The surface we will be looking at is a patch of helices and adjoining loops, where oily side chains mingle with polar and charged ones. It belongs to a GlcG/HbpS family heme-binding protein from an unclassified Nocardioides, and a 94-residue minibinder covered it with its first two helices.

Here is the target, possibly one domain of the full protein: MRLETAQRLLASVHAAATESSLRVSIVVVDARGIEVASARMDEATWFTLGIARSKARSAVAFGRPSADLGAMREAHPDVWRLADDQLPFEATTLPGGILVHDAEGAVVGAIGVSGAAPEEDVRVAQGAVSDLAAGHDSDVPSRGTGL

And here is the starting binder: SEEEKREIIRRLLRIFRRIFRRVVSEDVSQGLADGLVRLYFAILSSSPEEAEELEERLEEAAEAFLPENPPSDPEEIERRAEEFRRAVAEAAAR

Structure prediction before any mutation:
């Protein structure tokens, strides 16, 4: 996860959340779960930053959206418990942690969003990841003016 | 069937519990937890026949790396567990 990529993800979620009148916290981690960048929108509740961090870390730790962990925990609590017991942090099953892949499909990190309804957290996080994927073609040598 | 997949998942839990009792490295334990979760979702998306084949391969890999009479050297145990972790990751990649 490059810092520039993380900054684009933050800006994309911020724009989408603003458009929908949401107030969220956003955390971007690398493939090892180390925080690269974070933001708390003005008036987002103070504890949402910690929740967003937990969502991003959980998604990377298990290579799945954090929402998928909830379904697993419901169906097979023993699988969840055994896996979560190995982590140096308490993982979350809350929706809003989304994997970030590179152009080759390898996981480079995750984004976590918290502060809205679970569906809205996921929607803005997934939208930012989708926008980033569409932007990978910008590696084509094309130097437009800054207008 | 759902019942067959649940039984396969229970067998995988027994394998992983046995391995986690022997592994002391946090990095290896965390990688195996990642592998367990990936295998769980791979089994859910597989046919019962594919899931059974996957479990049988993993049982064989577990016996190859941590047999009933395992080595006593902690460094050798950790090295074999890392090899098992890689086998799990490769199997779960599909």
């Amino acid at each position: 996860m490059r810092l520039e990529t993380a900054q684009r993800l933050l800006a994309s979620v911020h724009a989408a959340a603003t458009e929908s009148s949401l107030r969220v916290s956003i955390v971007v981690v690398d493939a090892r779960g180390i925080e690269v960048a974070s933001a708390r929108m003005d008036e987002a509740t103070w504890f949402t930053l910690g929740i967003a961090r937990s969502k991003a870390r959980s998604a990377v730790a298990f290579g799945r959206p954090s929402a998928d962990l909830g379904a697993m925990r419901e169906a097979h609590p023993d699988v969840w418990r055994l896996a979560d017991d190995q982590l140096p942090f308490e993982a979350t099953t809350l929706p809003g942690g989304i994997l970030v892949h590179d152009a080759e499909g390898a996981v480079v990190g995750a984004i976590g969003v918290s502060g809205a309804a679970p569906e809205e957290d996921v929607r803005v996080a997934q939208g930012a990841v989708s926008d980033l994927a569409a932007g990978h073609d910008s590696d084509v040598p094309s130097r437009g003016t800054g207008l | 069937s759902e019942e067959e997949k649940r039984e396969i998942i229970r067998r995988l839990l027994r394998i992983f519990r046995r391995i986690f009792r022997r592994v002391v490295s946090e990095d290896v334990s965390q990688g195996l937890a990642d592998g367990l979760v990936r295998l769980y979702f791979a089994i859910l998306s597989s046919s019962p026949e594919e899931a059974e084949e996957l479990e049988e391969r993993l049982e064989e890999a577990a016996e190859a790396f941590l047999p009933e009479n395992p080595p006593s050297d902690p460094e050798e145990i950790e090295r074999r567990a890392e090899e098992f972790r890689r086998a799990v990751a490769e199997a779960a990649a599909r």

Every complex you will hear about was modelled, so structures and binding outcomes alike are predictions, not measurements. Each trial made substitutions in the binder, always building on the best design so far.

## Trial 1: F20W and L36F

The binder's Phe20, in helix 1, lay against the target's Leu82 and Gln86, and its Leu36, in helix 2, against Val79 and Leu82. Compared with the starting design, F20W with L36F was predicted to be far worse. The variant had no reliable placement on the target. Two enlarged side chains may have crowded the target's Leu82, though either could have been responsible.

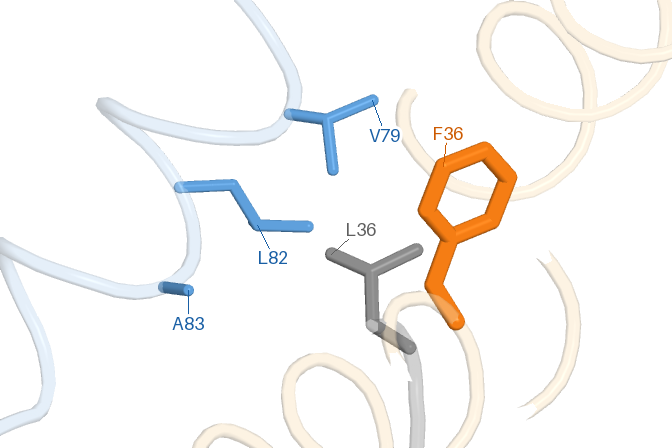
L36F near the target's Val79, Leu82 and Ala83, with old side chains gray, new ones orange and target residues blue. Here and below, any dashes link polar atoms that lie close in one sampled model; some don't hold up in repeat predictions, and the text doesn't count them.

## Trial 2: L13Q, F16M and S29A

The binder's Leu13 rested on the target's Asp78 and Val79, while Phe16 grazed Leu82 and Ser29 grazed Gln86. In this run, L13Q, F16M and S29A together appeared to compromise predicted binding severely. Again, no trustworthy complex emerged. I suspect the polar glutamine, a poor partner for the target's Val79, but it was not tested alone.

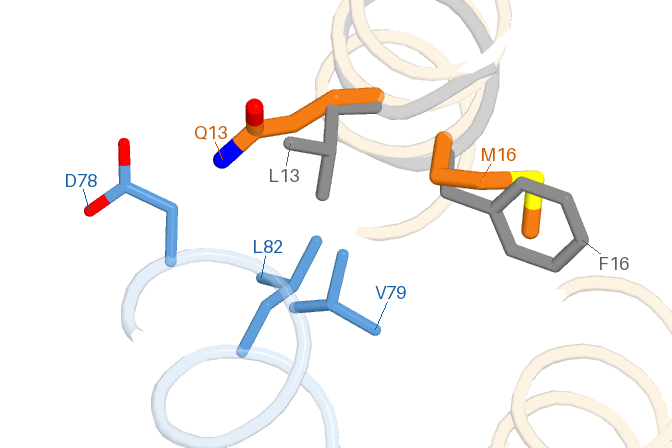
L13Q and F16M, laid onto the earlier design's pose, with the target's Asp78, Val79 and Leu82.

## Trial 3: E26P, S29R and E90A

Next came E26P, S29R and E90A. Of the old residues, only Ser29 in helix 2 met the target, brushing its Gln86. By the model's reckoning, this variant was a stronger binder than the starting design, and all three substitutions were carried forward.

Arg29 lay along the target's Gln86 and hydrogen-bonded to it, using reach that serine lacks. That is the visible explanation, although Pro26 and Ala90, neither in steady contact, could have helped through the fold.

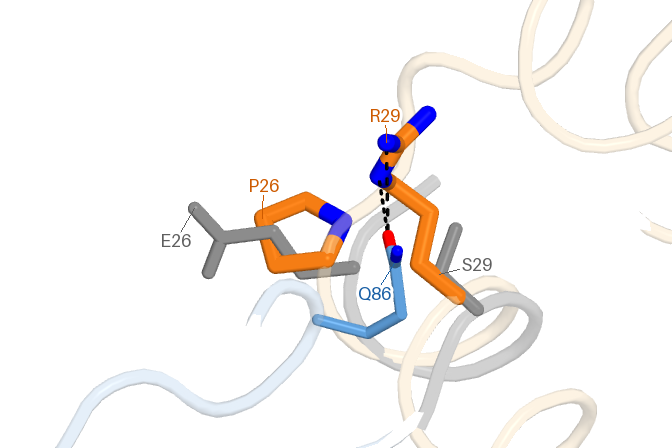
S29R and E26P, with the target's Gln86.

## Trial 4: Q30A and E56R

The binder's Gln30 sat on the target's loop residue Pro88, whereas Glu56, in helix 3, had no lasting contact. Against the best design so far, Q30A with E56R came out far worse in the prediction. Ala30 only skimmed the target's Gln86, and Arg56 stayed off the interface. Either the lost Pro88 contact or the charge reversal within the binder might have mattered.

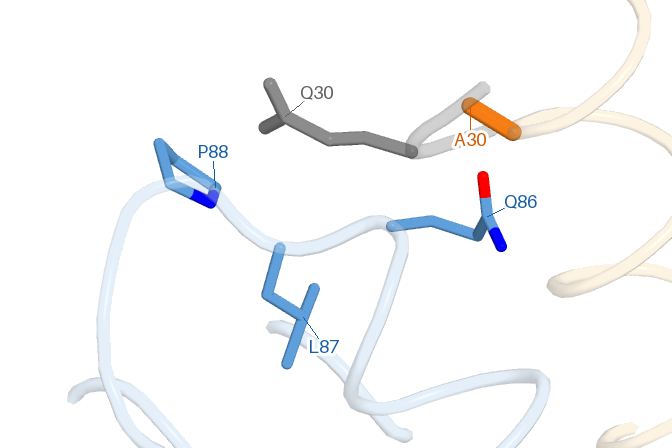
Q30A with the target's Gln86, Leu87 and Pro88.

## Trial 5: A33Q and L36R

These substitutions were one turn apart in helix 2, where Ala33 faced the target's Ala83 and Gln86, and Leu36 faced Val79 and Leu82. A33Q with L36R appeared to weaken modelled binding drastically. The binder found no convincing position. Glutamine probably needed more room than was available, and arginine would have brought a charge against hydrophobic side chains.

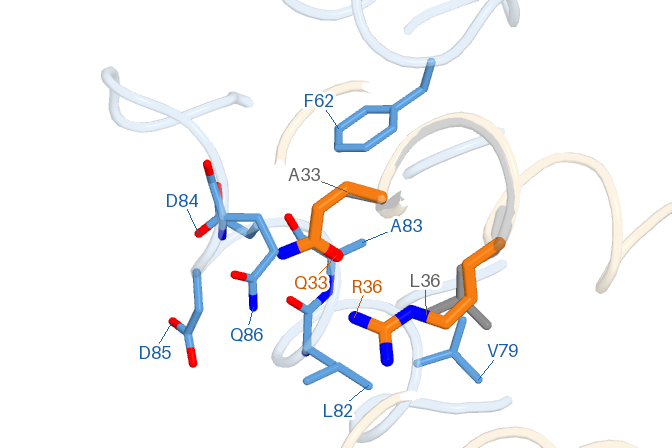
A33Q and L36R, laid onto the earlier design's pose, with target residues including Val79, Leu82, Ala83 and Gln86.

## Trial 6: S45A

S45A changed a binder serine, farther along helix 2, that made no steady contact with the target. The model judged this variant about as good a binder as the best design so far, and it was not kept. Ala45 also stayed clear of the target, which fits the neutral result. Elsewhere, the binder's Arg17 regained a salt bridge to the target's Asp78 that the starting design had shown.

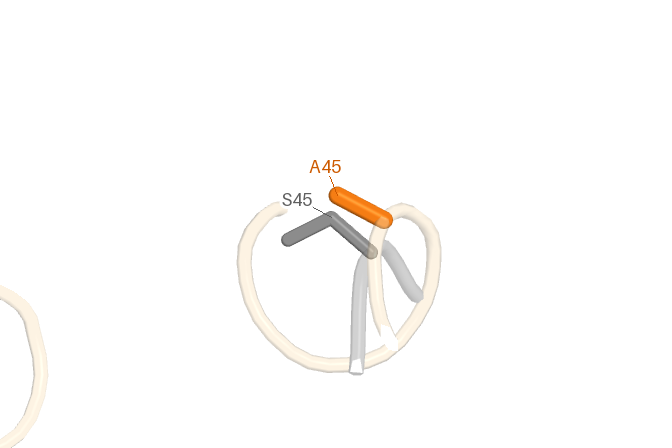
S45A, with no target residue close enough to be drawn.

## Trial 7: V37S

V37S altered a helix 2 valine that nestled against the target's Phe62 and Met72. Set beside the best design so far, it was predicted to be much worse.

Ser37 still touched the target's Phe62, and even hydrogen-bonded to its backbone, but no longer reached Met72. This substitution came alone, so it is especially instructive: a new hydrogen bond apparently could not repay the loss of hydrophobic packing.

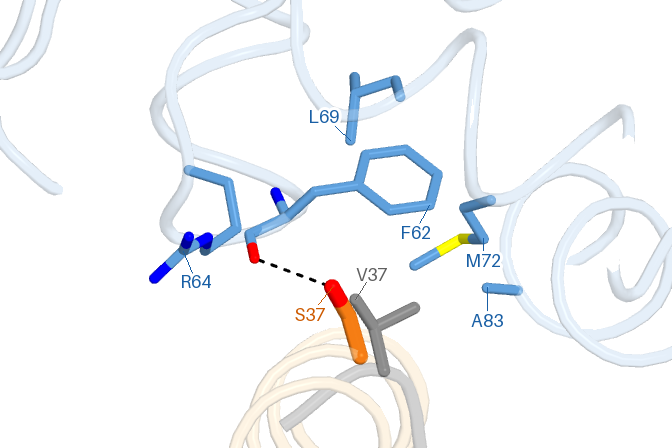
V37S with the target's Phe62, Arg64, Leu69, Met72 and Ala83.

## Trial 8: F20L and R29K

The binder's Phe20 spanned the target's Leu82 and Gln86, and Arg29 held that same glutamine with a hydrogen bond. F20L with R29K appeared to cut predicted binding sharply.

Leu20 kept only the target's Leu82, and Lys29 scarcely reached Gln86. The binder's Gln30 shifted from Pro88 to Gln86, Ala33 left Ala83, and Tyr40 lost a hydrogen bond to His76. Both substitutions look conservative, yet together they seem to have loosened the hold around the target's Gln86.

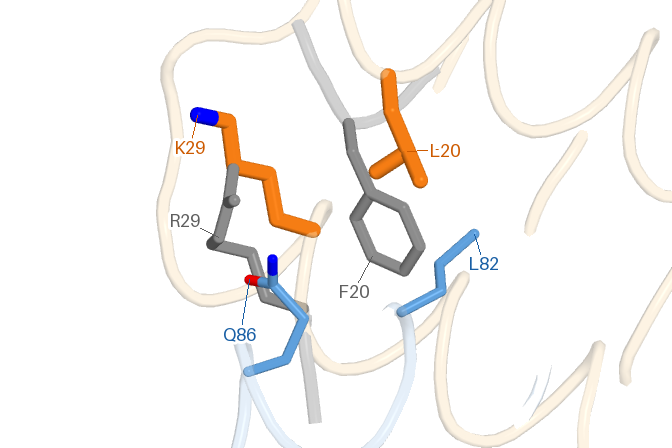
F20L and R29K with the target's Leu82 and Gln86.

## Trial 9: Q30A and D34I

Q30A returned, now with D34I. The binder's Gln30 lay on the target's Pro88, and Asp34 hovered at the edge of Ala61, Phe62 and Gly63. As modelled, the variant bound more strongly than the best design so far, and both substitutions were adopted.

Ala30 kept the Pro88 contact, and Ile34 settled on the target's Phe62. The binder's Arg38 gained hydrogen bonds to the backbone of the target's Val60 and Ala61, and the Arg17 salt bridge reappeared. Trading a charge for a hydrocarbon beside an aromatic ring plausibly helped. Notice, too, that Q30A was not harmful in every context.

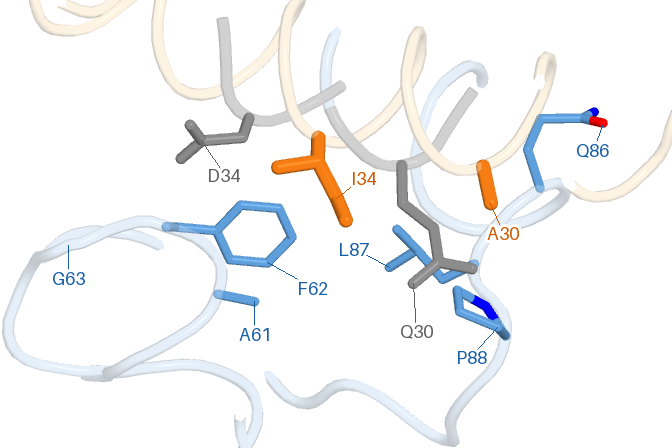
Q30A and D34I with the target's Ala61, Phe62, Gly63, Gln86, Leu87 and Pro88.

## Trial 10: A33G

A33G removed the binder methyl group that pressed on the target's Ala83 and Gln86. Relative to the best design so far, the prediction was better, and the glycine was retained.

Gly33 made only faint contact with those residues, so the contacts alone don't explain the gain. Glycine usually destabilizes a helix, but here it may have let the two proteins sit together more comfortably.

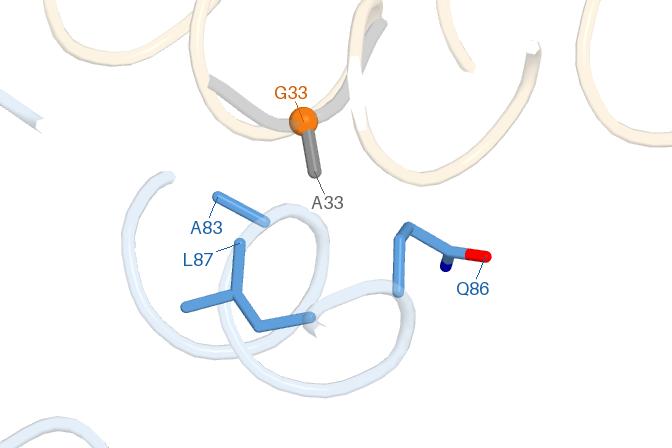
A33G with the target's Ala83, Gln86 and Leu87.

## Trial 11: G33I

G33I put a branched side chain where the binder's glycine had just grazed the target's Ala83 and Gln86. It appeared to damage computed binding badly.

Ile33 itself touched more, reaching the target's Ala83, Gln86 and Leu87. However, the binder's Phe20 and Arg29 lost their packing on Gln86, and Leu36 came off Leu82. The isoleucine probably acted as a wedge, gaining contacts at its neighbors' expense.

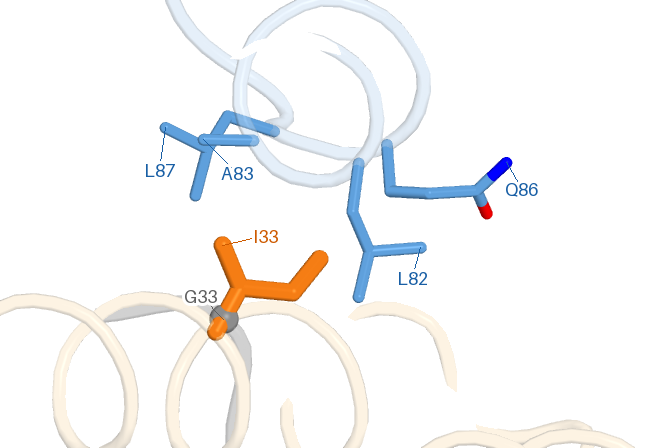
G33I with the target's Leu82, Ala83, Gln86 and Leu87.

## Trial 12: L13W, R17Y and Y40V

The binder's Leu13 covered the target's Asp78 and Val79, Arg17 paired with Asp78, and Tyr40 leaned on Met72 and His76. By the model's estimate, the L13W, R17Y and Y40V variant bound about as well as the best design so far, which stayed in place.

Trp13 added the target's Leu82 and a hydrogen bond to the Asp78 backbone. Tyr17 swapped the salt bridge for packing on Leu82, and Val40 kept only Met72. Gains and losses may have cancelled.

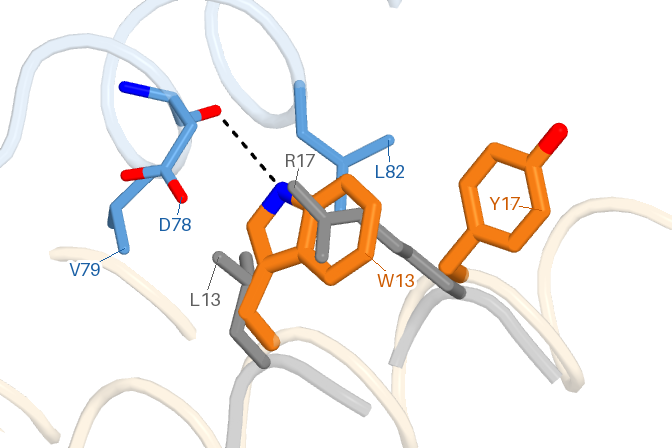
L13W and R17Y with the target's Asp78, Val79 and Leu82.

## Trial 13: I9F and F20D

In helix 1, Ile9 touched the target's His76, and Phe20 its Leu82 and Gln86. Against the best design so far, I9F with F20D was computed to be far worse. Phe9 extended to the target's Val79, but Asp20 hardly met either old partner. Replacing a broad ring with a short, charged group beside a leucine was the likelier problem.

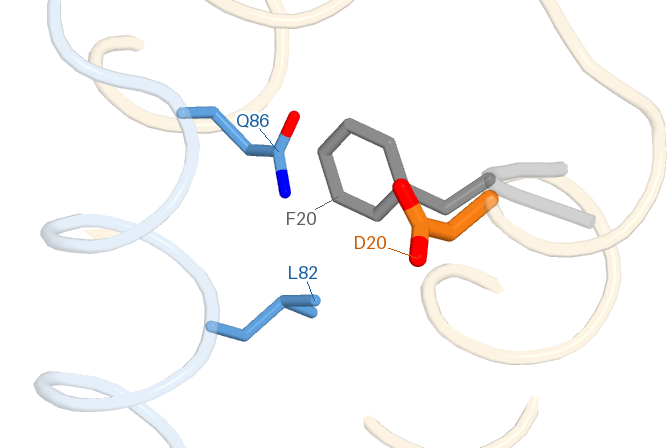
F20D with the target's Leu82 and Gln86.

## Trial 14: R6E, R29N and Y40H

The binder's Arg6 rested on the target's His76, Arg29 bonded to Gln86, and Tyr40 bridged Met72 and His76. R6E, R29N and Y40H together appeared to reduce predicted binding.

Glu6 hydrogen-bonded to the target's His76, and His40 kept both of tyrosine's partners. The shorter Asn29 still touched Gln86 but without the hydrogen bond, a possible cause that this combination could not isolate.

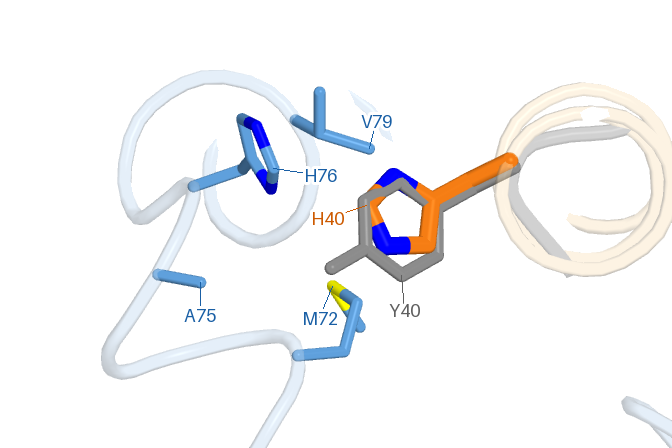
Y40H with the target's Met72, Ala75, His76 and Val79.

## Trial 15: A30E, I34L and R38I

Along helix 2, Ala30 touched the target's Pro88, Ile34 and Arg38 both lay on Phe62, and Arg38 also bonded to the Val60 and Ala61 backbone. In the model's view, the A30E, I34L and R38I variant was a much weaker binder than the best design so far.

Glu30 stayed on the target's Pro88, and Leu34 spread across Ala61, Phe62 and Leu87. Ile38 only brushed Phe62, and its side chain cannot donate hydrogen bonds, so losing that backbone attachment was the most apparent cost.

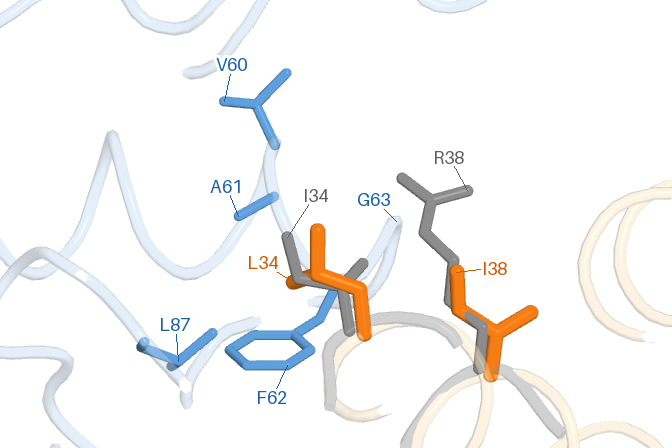
I34L and R38I with the target's Val60, Ala61, Phe62, Gly63 and Leu87.

## Trial 16: I9N and A30H

The binder's Ile9 sat against the target's His76, and Ala30 against Pro88. Compared with the best design so far, I9N with A30H was predicted to be worse.

Both positions kept their partners, and Asn9 added the target's Val79. The binder's Leu36 picked up Ala83 and Val37 picked up Trp80, but Arg17 lost its salt bridge and Arg29 its packing on Gln86. The binder may have shifted to a less favorable fit.

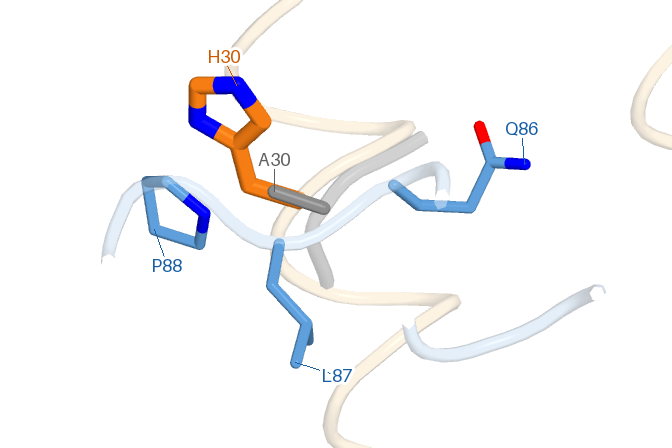
A30H with the target's Gln86, Leu87 and Pro88.

## Trial 17: L13Q, R17F and Y40E

The binder's Leu13 contacted the target's Asp78 and Val79, Arg17 paired with Asp78, and Tyr40 lay over Met72 and His76. L13Q, R17F and Y40E appeared to compromise predicted binding severely, leaving no dependable arrangement of the two proteins. These same positions had tolerated tryptophan, tyrosine and valine, which suggests that hydrophobic character at 13, 40 or both mattered.

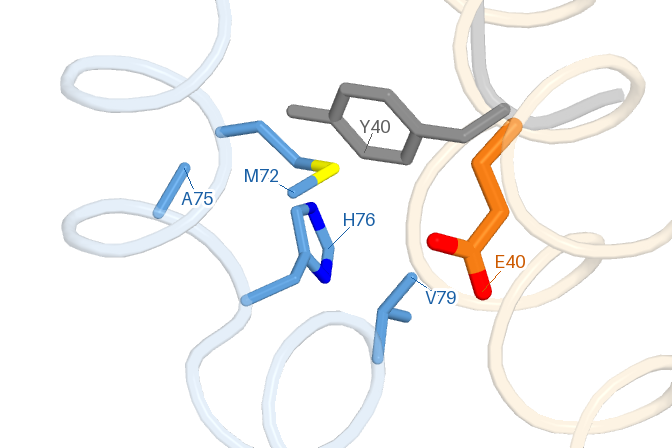
Y40E, laid onto the earlier design's pose, with the target's Met72, Ala75, His76 and Val79.

## What the predictions favor

The best design overall came from trial 10 and carried E26P, S29R, Q30A, A33G, D34I and E90A. Its interface was modelled with confidence, and it was predicted to bind far better than the start.

Here is its sequence: SEEEKREIIRRLLRIFRRIFRRVVSPDVRAGLGIGLVRLYFAILSSSPEEAEELEERLEEAAEAFLPENPPSDPEEIERRAEEFRRAVAAAAAR

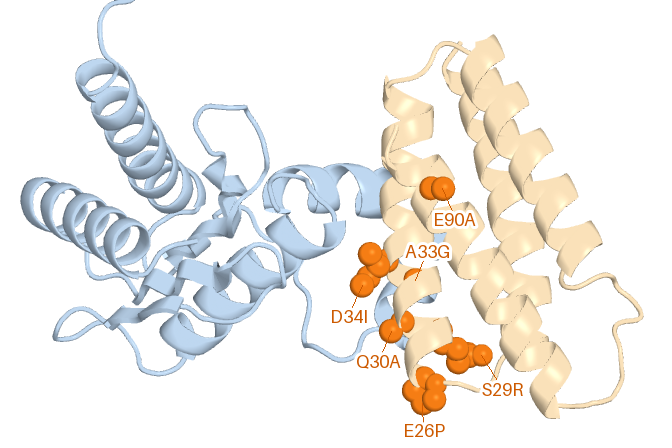
The whole final complex, with the target pale blue, the binder pale orange and side chains that differ from the start as orange spheres.

So what does this target want? The predictions favor a hydrophobic core: the binder's Leu13, Phe20 and Leu36 over the target's Val79 and Leu82, Ile34 and Val37 on its Phe62, and Val37, Tyr40 and Phe41 around its Met72. At the margins, the binder's Arg6 and Ile9 meet the target's His76, and Ala30 meets Pro88.

They also favor long hydrogen-bond donors, with the binder's Arg29 reaching the target's Gln86 and Arg38 reaching the Val60 and Ala61 backbone. The salt bridge from Arg17 to the target's Asp78 looked replaceable, at least alongside other changes.

Most of this evidence came from combined substitutions, and the firmest lessons concern binder positions 33 and 37, which were changed alone. The predictions favor glycine at 33 and a hydrophobic side chain at 37. They argue against bulk at 33, against polar or charged residues in the core and, more tentatively, against replacing Phe20 or shortening Arg29 and Arg38.